User: The target is a two-component response regulator from Rhodospirillales.

Target sequence: MAGPARIMVIEDEPLIAMGIQMMLEGLGHEVPAVVDCAADAVAAAARERFDLVLADVRLKGDEDGIHAVERILALQPVAVLFLTGNPDELRLRGFDHMPVLAKPFVPASLERALKRLLAPI

Starting minibinder: MSELSREIIRFLADLYGWYAARNGNREGERIAERIARARSVEEALRLGAELVRVMGDRRLRAYFKEFVRIVRRLLREERR

Predicted complex (target, then binder):
Amino acid sequence: MAGPARIMVIEDEPLIAMGIQMMLEGLGHEVPAVVDCAADAVAAAARERFDLVLADVRLKGDEDGIHAVERILALQPVAVLFLTGNPDELRLRGFDHMPVLAKPFVPASLERALKRLLAPI
Amino acid sequence: MSELSREIIRFLADLYGWYAARNGNREGERIAERIARARSVEEALRLGAELVRVMGDRRLRAYFKEFVRIVRRLLREERR
């Protein structure tokens, strides 16, 4: 039985980040962390537990979303959905087993991805 | 109109149209279609405010205030 999820959003474009938060909260989920860099994402994961990390693959700075997710998974088990403009990038980095949502996406695509990821068995 | 402005208009229309549809508000959906046809960000934001008013949703009003703030900042930064 899937109740409200606690979701971290890792996205450095502020309009996109706010839109994702609005969609997730509109679907009934909690978004206790919206961060724009890998360091802040890892710090959030060290302080609290999440059900899902929604991570843009490309971030400004020294570490990208894949680096952030690797470090988060070392701290806690959590489901991951990657956002990318080029899904082949995940394949080349050895992350093609992870769920991905291609950018640009419409709200319905995110809603469908969440239903699949957060559905009960 | 700049590419950023077009992206903002599309984002507002898609996102707020989705929100209206999810809440069963047909008038809100119709306003979102008008947002999609806006010829300026200022027109789109005026229509967005009308959509928020029609929805009568306090949370949506709060989201919209934040969207306006972000949009104004992005447009100022583009001009530099």

Expert: All structures and changes in binding described here are predictions, not measurements.

User: What does Phe11Arg do in the binder's first helix?

Expert: It is predicted to destabilize the complex. Phe11 lies against the target's Leu15, Ile16 and Gly19, while arginine keeps only Ile16. Despite small gains elsewhere, a charge probably suits this nonpolar patch poorly.

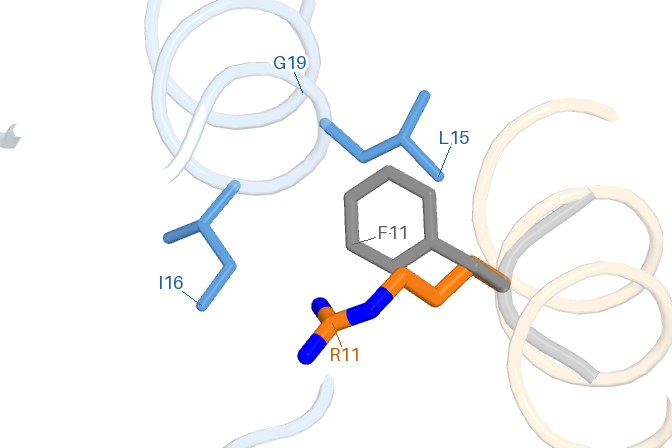
Phe11Arg beside the target's Leu15, Ile16 and Gly19, with the old side chain gray, the new one orange and target residues blue. Here and below, any dashes link polar atoms that lie close in one sampled model; the text goes by what most predictions agree on, which may be fewer bonds.

User: What about Phe67Met, in the fourth helix?

Expert: This swap is predicted to stabilize the complex, and it enters the parent sequence. Both side chains touch the target's Leu15 and Met18, but the binder's Leu15 now also reaches the target's Gly19. Flexible methionine may let the surfaces settle together better than a rigid ring does.

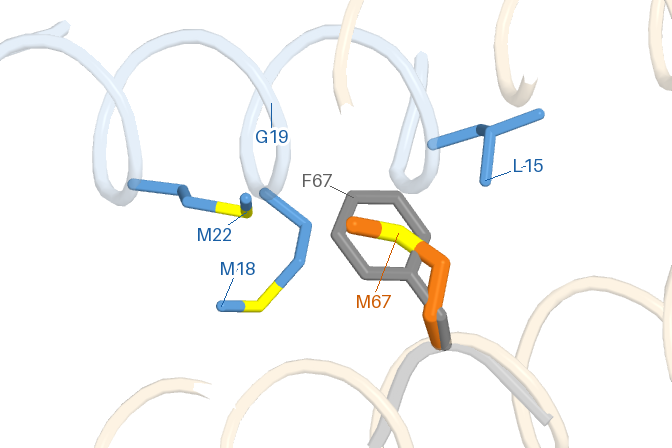
Phe67Met with the target's Leu15, Met18, Gly19 and Met22.

User: And Trp18Phe, in the first helix?

Expert: A large destabilization is predicted. Trp18 rests on the target's Met23, Leu27 and Pro107 and hydrogen-bonds to its Glu111. Phenylalanine, smaller and without a donor, loses both Met23 and that bond.

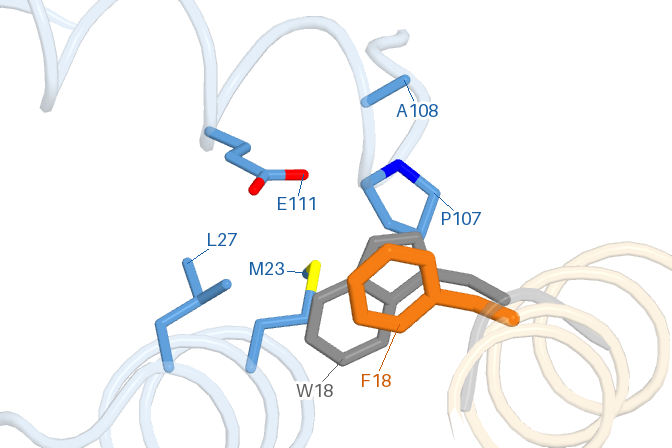
Trp18Phe with the target's Met23, Leu27, Pro107, Ala108 and Glu111.

User: How does Leu74Ile fare in the fourth helix?

Expert: Predicted stability is essentially unchanged, so the parent sequence keeps leucine. Either residue meets the target's Leu15, which seems to accept both nonpolar shapes.

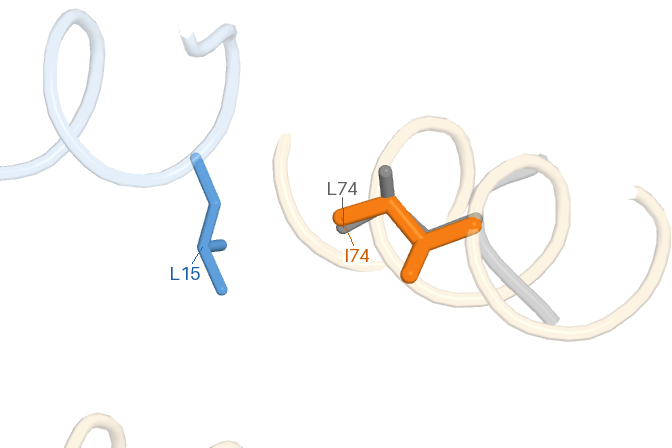
Leu74Ile beside the target's Leu15.

User: What happens with Tyr19Asn in the first helix?

Expert: The complex is predicted to be about as stable as before. Asparagine still touches the target's Met22, so the aromatic ring appears dispensable. Tyr19 stays.

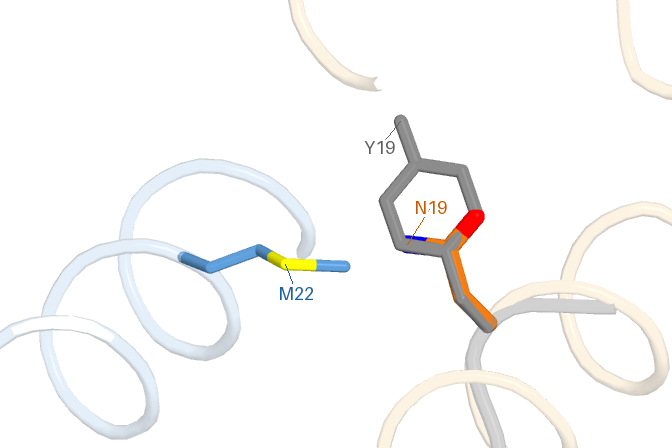
Tyr19Asn beside the target's Met22.

User: What does this round's Trp18Tyr do?

Expert: It is predicted to destabilize the complex greatly. Tyrosine preserves a hydrogen bond to the target's Glu111, but lies against Pro107, Ala108 and Glu111, giving up Met23 and Leu27. The bond alone apparently cannot replace tryptophan's broad nonpolar coverage.

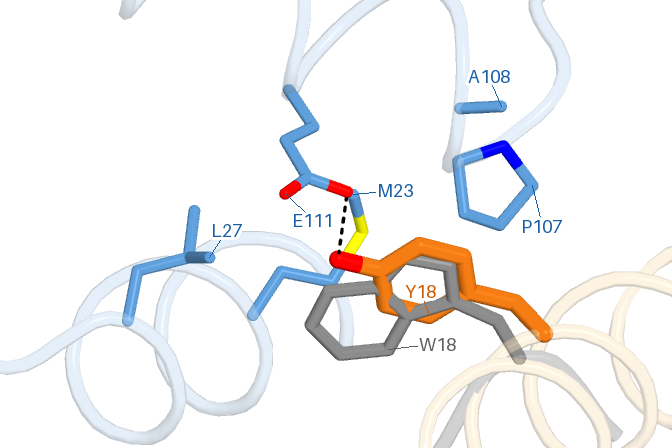
Tyr in place of Trp18, with the target's Met23, Leu27, Pro107, Ala108 and Glu111.

User: And Leu15Ile, in the binder's first helix?

Expert: The prediction is a less stable complex. Isoleucine retains the target's Met22 and Met23 but loses Gly19, and new contacts from neighboring binder residues to the target's Gly26 do not compensate. Branching near the backbone may hinder a close approach to Gly19.

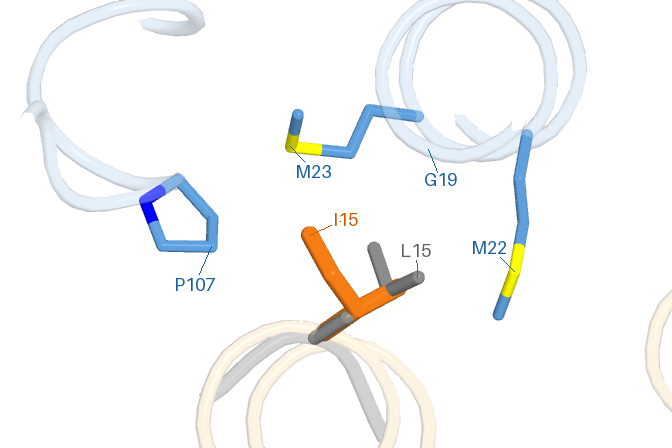
Leu15Ile with the target's Gly19, Met22, Met23 and Pro107.

User: What comes of Trp18Leu?

Expert: Strong destabilization is predicted. No reliable bound arrangement emerges, so the new contacts cannot be described. Leucine has neither tryptophan's wide ring nor its hydrogen-bond donor, which plausibly explains the loss.

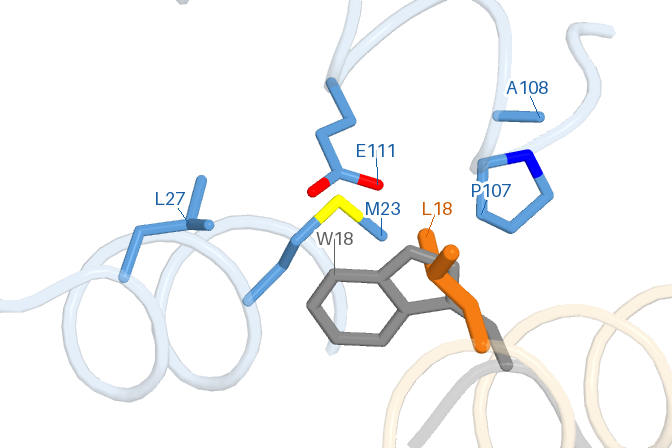
Trp18Leu with the target's Met23, Leu27, Pro107, Ala108 and Glu111.

User: How about Leu15Val in the binder?

Expert: Valine is predicted to destabilize the complex. Like isoleucine, it branches early and holds the target's Met22 and Met23 while missing Gly19. The binder's Leu60 and Leu74 also lose their contacts. Leucine's shape seems to matter beyond its being hydrophobic.

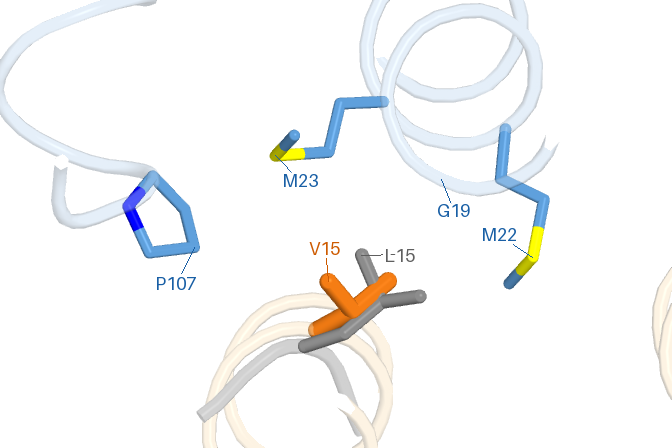
Leu15Val with the target's Gly19, Met22, Met23 and Pro107.

User: What is the effect of Phe11Leu?

Expert: Little change in stability is predicted, and Phe11 remains. Leucine touches only the target's Leu15, dropping Ile16 and Gly19, while the binder's Asp14 picks up the target's Pro107. A smaller nonpolar side chain seems sufficient here.

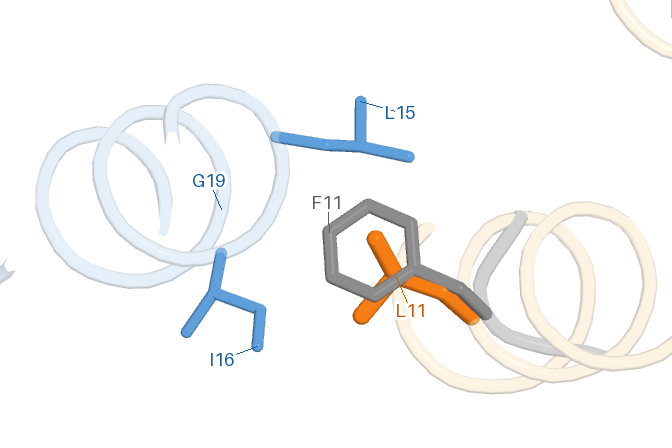
Phe11Leu with the target's Leu15, Ile16 and Gly19.

User: And Met67Val?

Expert: This swap is predicted to make the complex less stable. Valine keeps the target's Leu15 but falls short of Met18, which both methionine and phenylalanine touch. The position probably needs reach as well as flexibility.

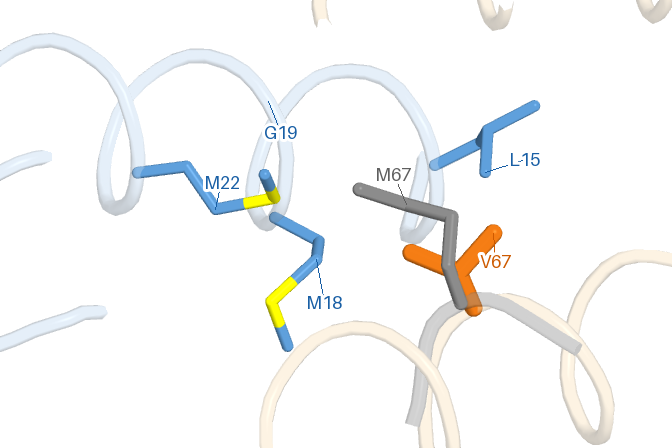
Met67Val with the target's Leu15, Met18, Gly19 and Met22.

User: What about Ile70Val, in the fourth helix?

Expert: It comes out roughly neutral for predicted stability, and Ile70 stays. Valine covers the same Pro14, Leu15 and Met18 on the target, so the extra carbon seems to add little.

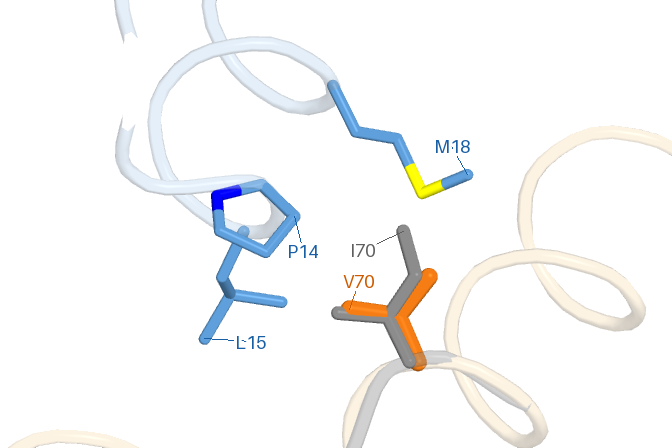
Ile70Val with the target's Pro14, Leu15 and Met18.

User: How does Phe11Lys fare?

Expert: The complex is predicted to be far less stable. Lysine touches only the target's Leu15, just as the tolerated leucine does. Together with arginine's result, this suggests that the trouble is positive charge on a nonpolar surface, more than lost contacts.

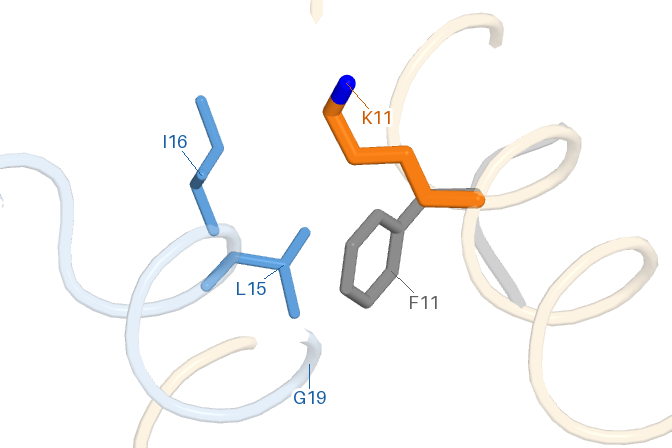
Phe11Lys with the target's Leu15, Ile16 and Gly19.

User: What does Ile70Lys do?

Expert: It is predicted to destabilize the complex. Lysine keeps the target's Pro14 and Met18 but loses Leu15, as does the binder's Leu74. Since valine is tolerated, this spot likely prefers a compact, uncharged side chain.

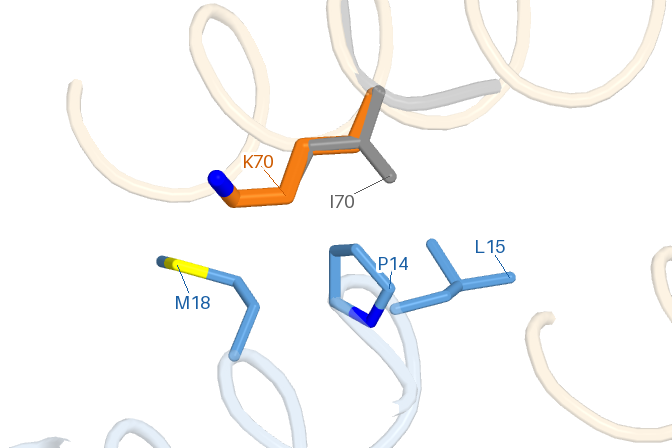
Ile70Lys with the target's Pro14, Leu15 and Met18.

User: And Tyr63Ile, in the fourth helix?

Expert: Predicted stability hardly moves, so Tyr63 is retained. Tyrosine touches the target's Met18 and Met22 and hydrogen-bonds to Glu25, whereas isoleucine keeps only Met22. That bond may be worth little because water competes for it.

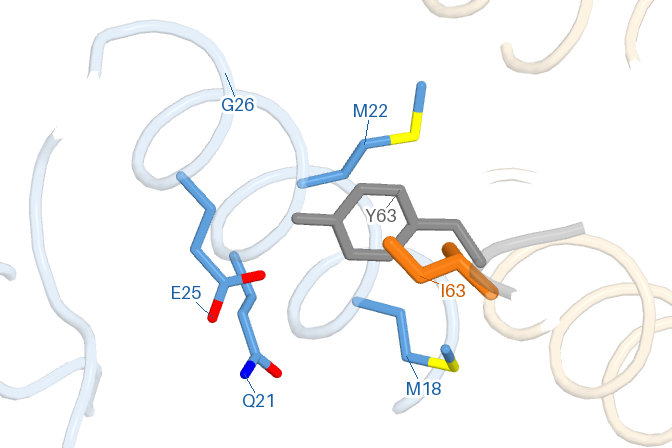
Tyr63Ile with the target's Met18, Gln21, Met22, Glu25 and Gly26.

User: What happens with Arg59Lys, in the same helix?

Expert: No real change in stability is predicted, and Arg59 stays. Arginine only grazes the target's Glu25, while lysine forms a salt bridge with it. The cost of shedding water may cancel that attraction.

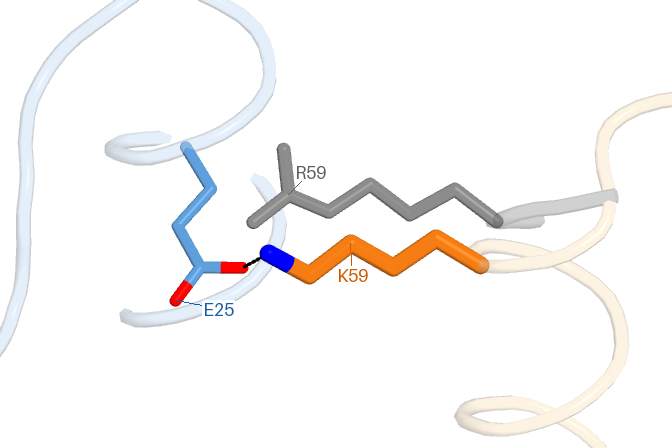
Arg59Lys beside the target's Glu25.

User: How about Glu66Met, also in that helix?

Expert: The swap is predicted to leave stability about level, so it is not carried forward. Both residues lie against the target's Met18, and the binder's Met67 gains the target's Met22. Glutamate's carbon stem may already supply the useful contact.

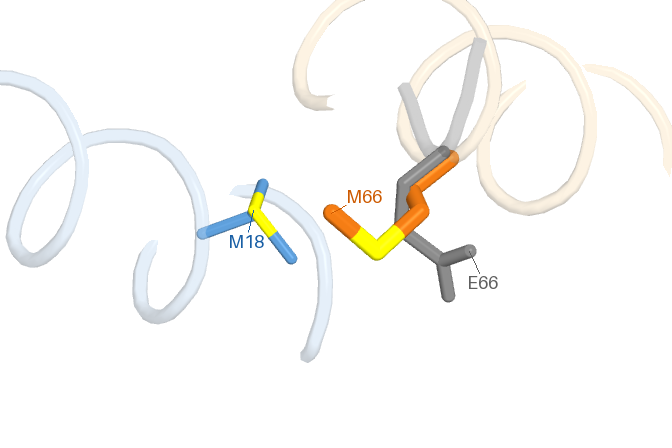
Glu66Met beside the target's Met18.

User: What does Leu45Phe do in the third helix?

Expert: It is predicted to stabilize the complex and joins the parent sequence. Neither residue contacts the target consistently. The binder's Met67 gains the target's Met22, while Phe11 loses the target's Gly19 and Ile70 its Met18. These shifts do not explain the gain, though the larger ring might alter packing among the binder's own helices.

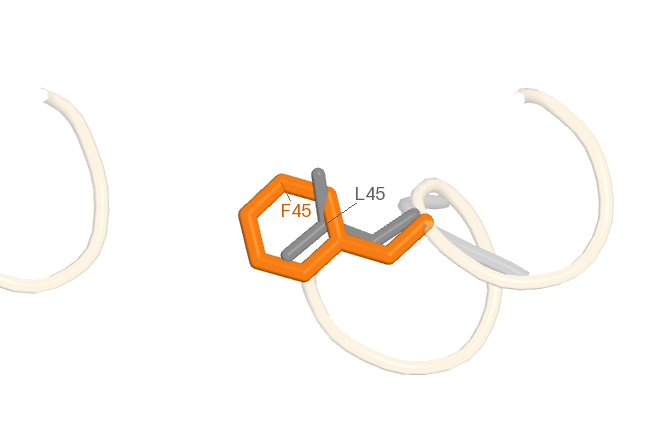
Leu45Phe, with no target residue near enough to be drawn.

User: Which design is best overall, and what does this target want?

Expert: The best carries Phe67Met and Leu45Phe. It is predicted to form a much more stable complex than the starting design, with a confidently modelled interface.

Final sequence: MSELSREIIRFLADLYGWYAARNGNREGERIAERIARARSVEEAFRLGAELVRVMGDRRLRAYFKEMVRIVRRLLREERR

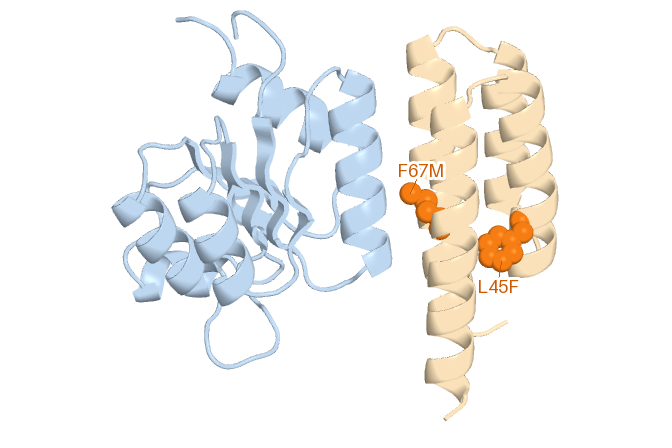
The final complex, with the target pale blue, the binder pale orange and side chains that differ from the start as orange spheres.

The predictions favor nonpolar coverage of the target helix bearing Leu15, Met18, Met22 and Met23, supplied by the binder's first and fourth helices. They favor tryptophan at binder position 18 most strongly, where it spans the target's Met23, Leu27 and Pro107 while bonding to Glu111. They also favor leucine at binder position 15, long and flexible methionine at 67, phenylalanine or leucine at 11, and isoleucine or valine at 70. Away from the interface, phenylalanine is preferred to leucine at 45.

Binder positions 19, 59, 63, 66 and 74 tolerate the swaps tried, and polar contacts with the target's Glu25 bring little predicted benefit. The changes to avoid are a smaller residue at 18, early branching at 15 or 67, and positive charge at 11 or 70.